# Designing a minibinder for a Soboliphyme baturini bromo domain-containing protein

Our target is a bromo domain-containing protein from Soboliphyme baturini.

Target sequence: MVVRPRTEFLLNVVDSLAKKDDLNVFAQPVLEQEVPGYHRIIKKPIDLAAMREKILNFECRSLVSLEQDFMLMISNCLKFNRKNPYYYKYGLRMKEEVGLFC

Starting binder: NSNSASGLAAKKAFEKLLEDLKKIEKSGTADEKAAIKKILEIVKKQAAKKELMEAIKEEMKKSSVSARVRRILLDMLSALEVM

Here is the predicted structure of the unmutated complex.
Amino acid sequence: MVVRPRTEFLLNVVDSLAKKDDLNVFAQPVLEQEVPGYHRIIKKPIDLAAMREKILNFECRSLVSLEQDFMLMISNCLKFNRKNPYYYKYGLRMKEEVGLFC
Amino acid sequence: NSNSASGLAAKKAFEKLLEDLKKIEKSGTADEKAAIKKILEIVKKQAAKKELMEAIKEEMKKSSVSARVRRILLDMLSALEVM
């Protein structure tokens, strides 16, 4: 039985979601120096670059695990930006995009 | 509504964000200076709200935009939406 390479599949899923993140809001980690107070509020930060690293390092090996990271990423955005309607709406759109892969 | 209390507060926030961009333009990287100069030129032309928002979004699509400039541009989009 031949199984498609799992690493390539998972990276393709991340890349597809990254295309939907057209303003690059989730592309890289949030730096405390650039957004003071972020890490006080967000205890489990995650971004698309970190997801790629987890796949390449075999720390993320399933679509279920990847979906959990996507949902964490979106939840962090909604939590941190709950009083900013533009950011919150952007996060909700990205949540809908994750739903299309799950 | 640009003349409501929330619209006036958003205008003040937008003007503060412009000042923050001008500070980075003086001390930032070449990539930061280029992105900021483009935004400030569009503001100086008194472009319509939608035209300004589209220009900001176009700059944010570039990978050369630093995280601190990206955050300011996102805050500017938030203010413009209310104005």

Every structure and binding outcome here is computed, not measured.

## Round 1: A67S+R71F

We begin in binder helix 4. A67 grazes target E34, while R71 lies against target V35 and Y87 and hydrogen-bonds to N81 and Y87.

The A67S+R71F variant is predicted to bind more strongly, so we keep both mutations. S67 hydrogen-bonds to E34, and F71 nestles among target V30, V35, F80 and Y87. That greasy patch may suit a ring better than a charge, though either mutation could be responsible.

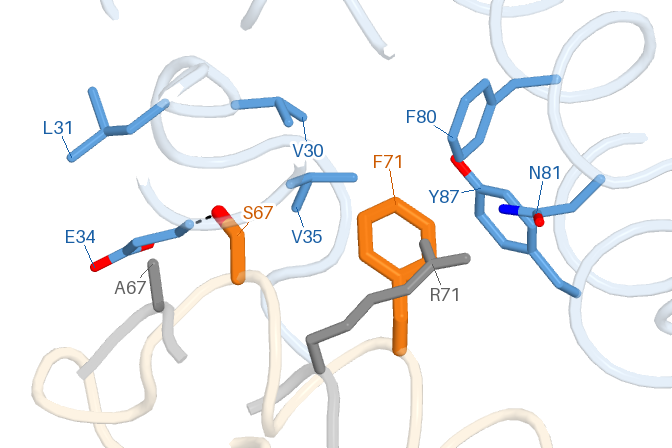
R71F and A67S near target E34, V35, F80 and Y87, with old side chains gray, new ones orange and target residues blue. In every panel, a dashed line is a polar contact in that particular model; the text goes by what most predictions agree on, which may be fewer bonds.

## Round 2: G7A+D75S

Binder G7, in helix 1, has no lasting target contact. D75, in helix 4, hydrogen-bonds to target N84.

Given G7A+D75S, predicted binding falls short of the best design so far, and we keep neither. A7 makes no steady contact, S75 only brushes N84, and F71 leaves target V30. The lost hydrogen bond may matter.

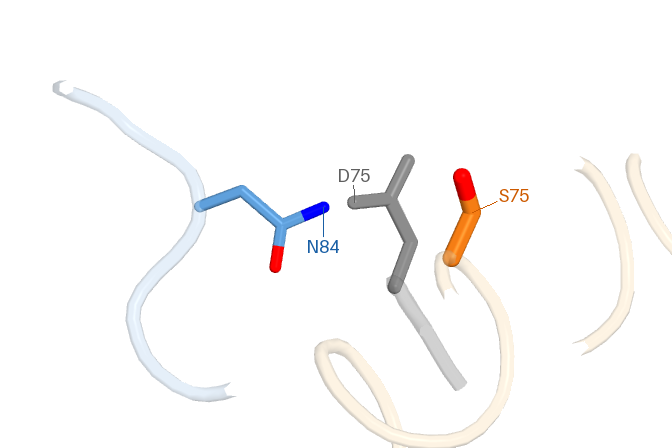
D75S beside target N84.

## Round 3: M60L+L74F+D75S

We pair D75S with new partners. Binder M60, in helix 3, rests on target L23, and L74, in helix 4, on target V25, Y86 and Y87.

With these three introduced, the modelled interaction strengthens, and all stay. F74 keeps leucine's contacts and adds L23 and Y90, plausibly filling this hydrophobic site better. L60 still touches L23. This time S75 does hydrogen-bond to N84, so serine itself need not break that link.

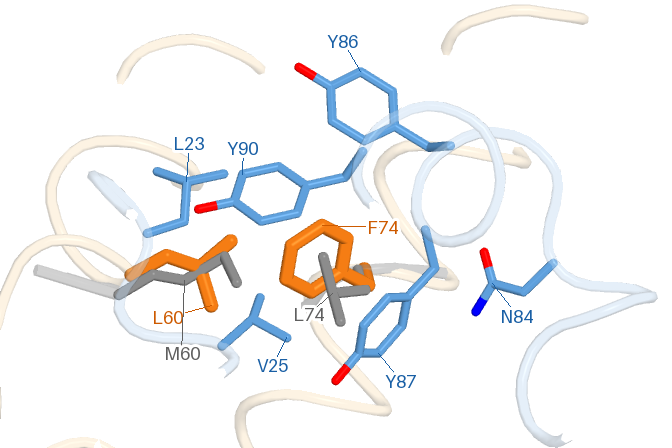
L74F and M60L with target L23, V25, Y86, Y87 and Y90.

## Round 4: I24A+K61R

Binder I24, in helix 1, makes no steady target contact. K61, in helix 3, touches target L23 and has a backbone hydrogen bond with N24.

The predicted outcome is a tighter binder than the best design so far, and we adopt both. R61 keeps only the N24 bond, but binder L60 and S63 now engage N24 too. Perhaps this stretch seats better; the contacts don't say which mutation helps.

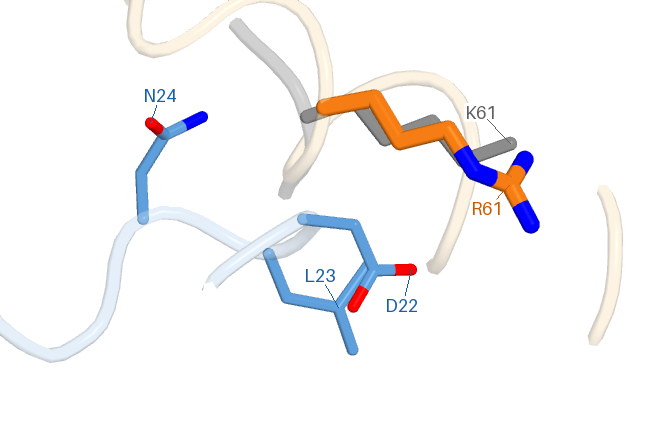
K61R beside target D22, L23 and N24.

## Round 5: R61F+S67G

Binder R61 has that backbone bond to target N24, and S67 both touches and hydrogen-bonds to target E34.

This variant is predicted to bind much less strongly, so we drop it. F61 reaches target D22, but G67 retains only a backbone bond to E34. Binder L60 and R70 lose bonds to N24, and F71 leaves target F80. Glycine may loosen helix 4, or a ring may suit the polar surroundings of position 61 poorly.

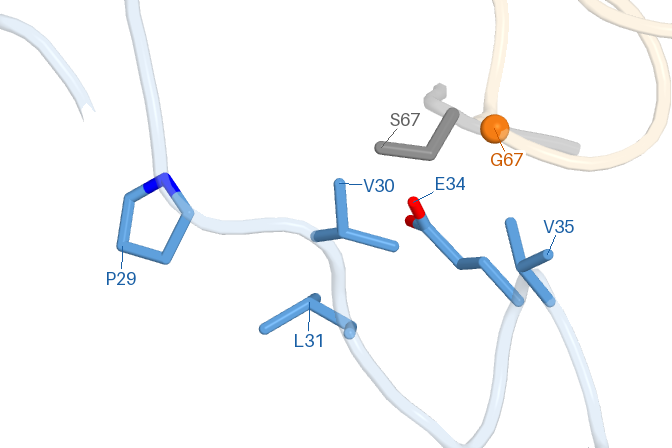
S67G near target V30, E34 and V35.

## Round 6: S66R+L77M

Binder S66, in the loop before helix 4, skims target E34. L77, within that helix, leans on target Y86.

Given S66R+L77M, binding is expected to surpass the best design so far, and both carry forward. R66 forms a salt bridge with E34, and binder R68 gains a backbone bond there as S67 lets go. M77 still leans on Y86. The charge pairing is a plausible, though unisolated, cause.

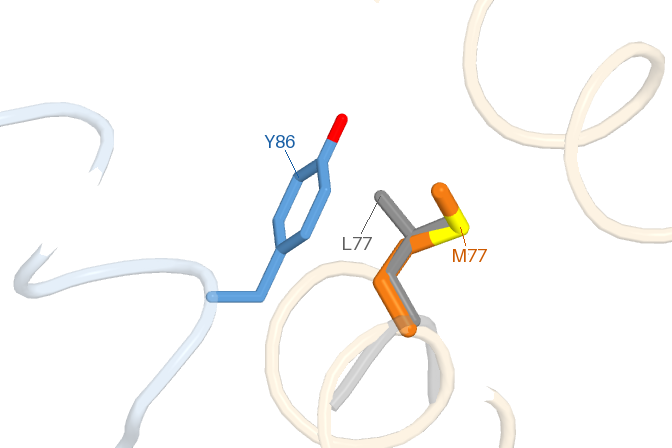
L77M against target Y86.

## Round 7: R70D+S78Q

In binder helix 4, R70 hydrogen-bonds to the backbone of target L23 and N24 and touches V25. S78 hydrogen-bonds to target N84 and the Y86 backbone.

Once these go in, the predicted interaction weakens sharply, and we discard them. The model finds no reliable placement, so we can only infer why: aspartate cannot donate arginine's hydrogen bonds, and glutamine may be too long for serine's spot.

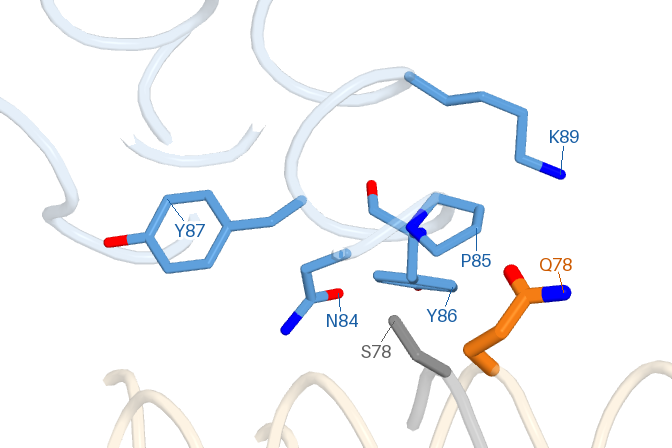
S78Q near target N84, P85 and Y86.

## Round 8: R61D+R66K+F74Y

Binder R61 bonds to target N24, R66 pairs with E34, and F74 sits among L23, V25 and the target's tyrosines.

The computed result is a far looser binder, with no trustworthy pose, and we set it aside. Lysine preserves the charge, but D61 could repel target D22, and Y74 brings a hydroxyl to a hydrophobic site.

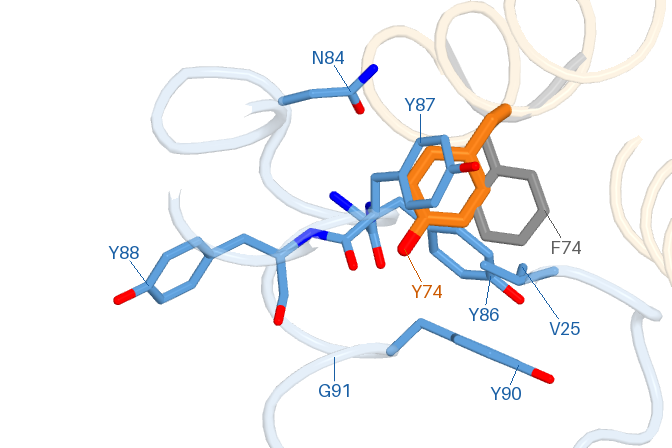
F74Y laid onto the earlier design's pose, near target V25, Y86, Y87 and Y90.

## Round 9: F71D+F74I

Now we change two binder rings. F71 contacts target F80 and Y87, and F74 spans the site from L23 to Y90.

The F71D+F74I variant is predicted to bind far more weakly, and neither mutation stays. Its placement is uncertain. Burying aspartate among aromatics would be costly, and isoleucine lacks phenylalanine's reach.

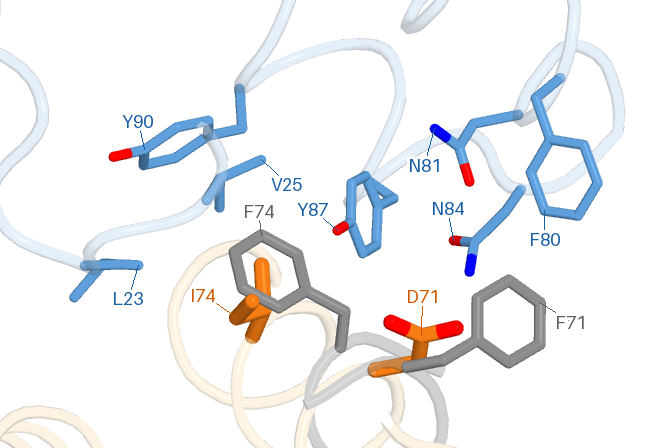
F74I and F71D near target L23, V25, F80, Y87 and Y90.

## Round 10: R66S+F74L

Here we restore two starting residues, replacing the binder arginine paired with target E34 and the ring that reaches L23 and Y90.

Given these reversions, expected binding trails the best design so far, so we decline them. S66 hardly meets E34, and L74 misses L23 and Y90. Binder M53 and K57 pick up contacts with target Y86, apparently without compensating.

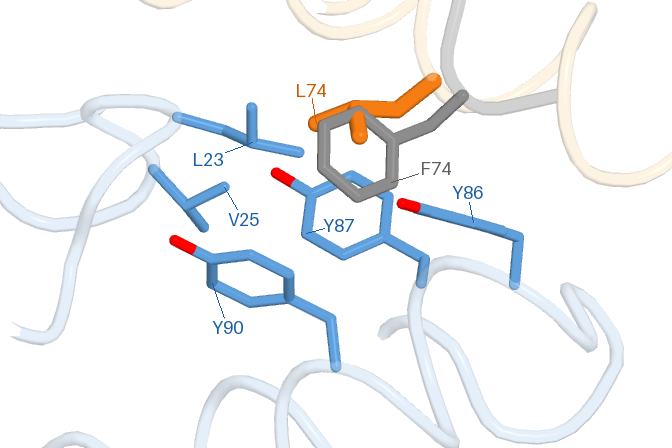
F74L with target L23, V25, Y86, Y87 and Y90.

## Round 11: R68E+F74V

Binder R68, early in helix 4, lies against target E34 with a backbone hydrogen bond. F74 fills its hydrophobic site.

With R68E+F74V in place, the computed interaction weakens greatly, and we reject both. E68 loses the bond and sets acid against acid, while V74 touches only target Y87. Repulsion and an underfilled site may both contribute.

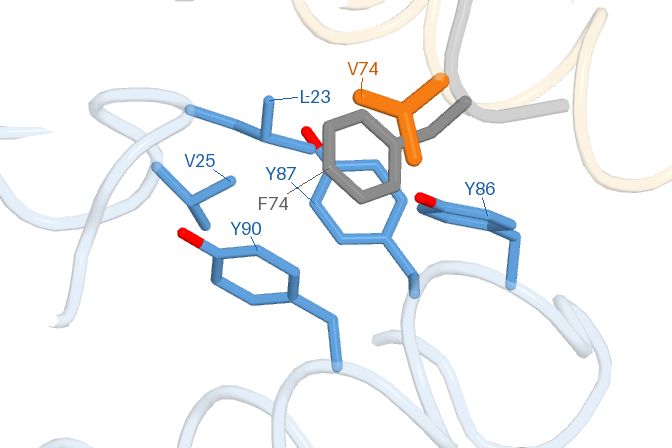
F74V with target L23, V25, Y86, Y87 and Y90.

## Round 12: R68K+F74Y

We make subtler changes to binder R68, on target E34, and F74, among the target's tyrosines.

The modelled outcome is a much looser binder than the best design so far, so neither stays. K68 scarcely reaches E34, and binder R66 loses its salt bridge. Y74 hydrogen-bonds to the backbone of target L23 and N24 but leaves Y86 and Y90, while binder R70 loses its N24 bond. The hydroxyl may pull the ring out of place.

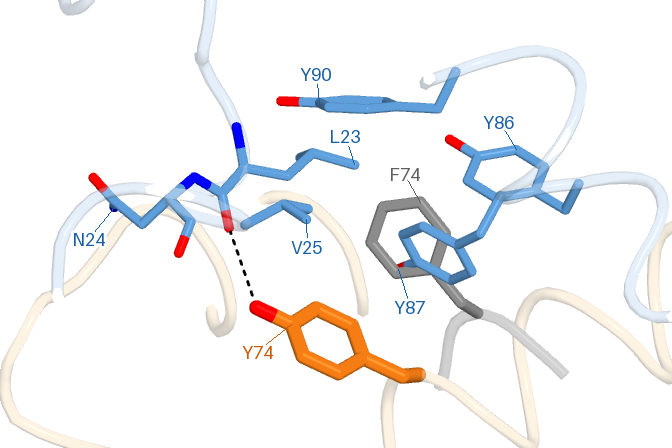
F74Y with target L23, N24, V25 and Y87.

## Round 13: L60F+R61D+E81D

Binder L60 touches target L23 and, like R61, has a backbone bond with N24. E81, in helix 4, touches target Y86 and forms a salt bridge with K89.

This variant is predicted to bind far less strongly, and we leave it behind. No dependable pose emerges. F60 might crowd L23, D61 might repel target D22, and the shorter D81 might miss K89.

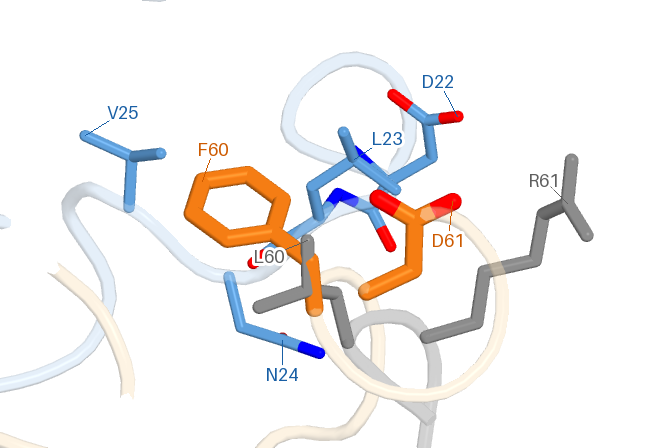
L60F and R61D laid onto the earlier design's pose, near target D22, L23 and N24.

## Round 14: R61K+S78A

Binder R61 bonds to target N24, and S78 to target N84 and Y86.

Given R61K+S78A, expected binding falls well below the best design so far, and we keep neither. K61 retains the N24 bond, but A78 loses both of serine's bonds, and binder R70 loses its bond to target L23. Since earlier designs accommodated lysine at 61, the missing hydroxyl is the likelier cause.

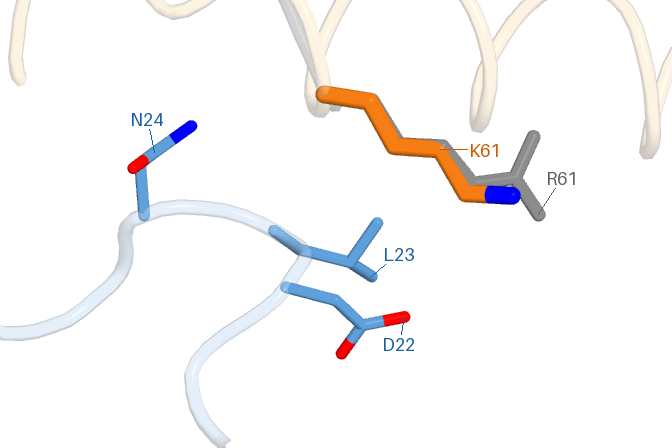
R61K beside target D22, L23 and N24.

## Round 15: S67R+R68F

Binder S67 now only brushes the target around P29 to V35, while R68 holds E34.

Once both change, the predicted interaction weakens markedly, and we pass on them. R67 bonds to the backbone of target Q28 and P29 and forms a salt bridge with E34. But binder R66 loses its own bridge, F68 hardly reaches E34, and L60 loses its bond to target N24. The new contacts may simply displace more useful ones.

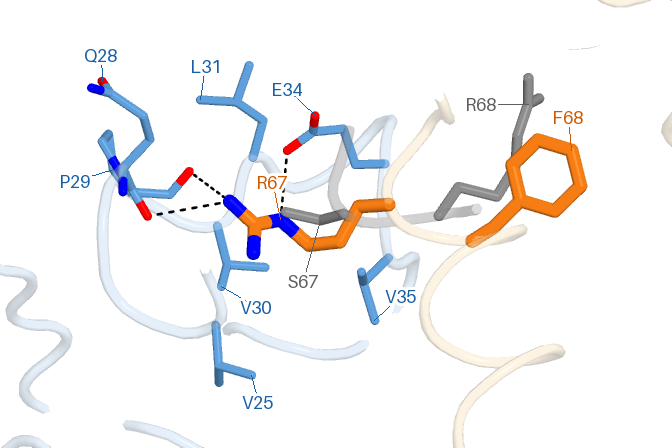
S67R and R68F near target Q28, P29, V30, E34 and V35.

## Round 16: L60M+R61K+S78V

Binder L60 and R61 sit at target L23 and N24, and S78 hydrogen-bonds to target N84 and Y86.

The predicted outcome is a far looser binder, without a credible pose, and we keep none of these. M60 and K61 both appeared in earlier docked designs, so suspicion falls on valine, which is branched and has no hydroxyl.

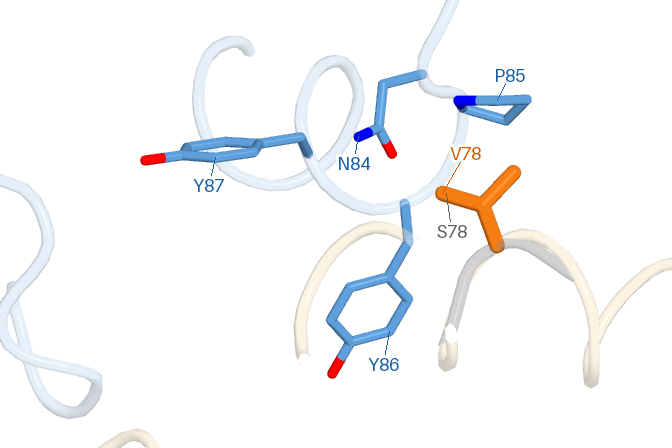
S78V laid onto the earlier design's pose, near target N84, P85, Y86 and Y87.

## What this target wants

The best design comes from round 6 and carries I24A+M60L+K61R+S66R+A67S+R71F+L74F+D75S+L77M. It is predicted to bind far better than the start, with a confidently modelled interface.

Final binder: NSNSASGLAAKKAFEKLLEDLKKAEKSGTADEKAAIKKILEIVKKQAAKKELMEAIKEELRKSSVRSRVRFILFSMMSALEVM

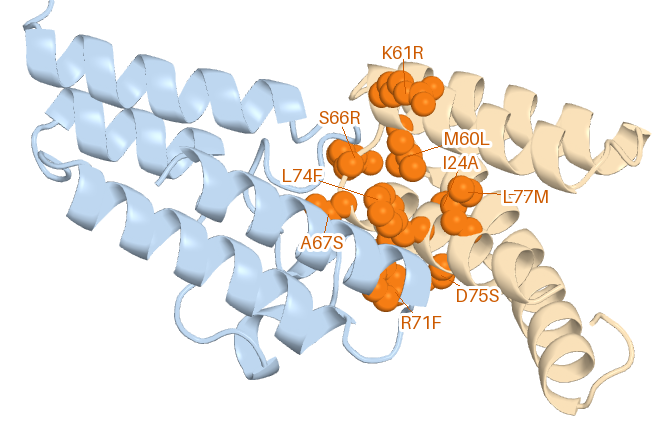
The final complex, with the target pale blue, the binder pale orange and side chains that differ from the start as orange spheres.

Mutations always came in groups, so our conclusions about single positions are inferences. The predictions favor an aromatic core on binder helix 4: F71 against target F80 and Y87, and F74 among L23, V25, Y86, Y87 and Y90. Beside it, binder L60 covers target L23 and M77 covers Y86.

Around that core, they favor binder arginines at 66 and 68 for target E34, and at 61 and 70 for the loop around N24. Small hydroxyl side chains at binder 75 and 78 bond to target N84, and glutamate at 81 reaches K89.

They argue against smaller aliphatic residues or tyrosine at binder 74, acids at 61, 68, 70 or 71, and replacing S78. Extra contacts alone do not ensure better predicted binding, especially when they disturb the hold on target N24 and E34.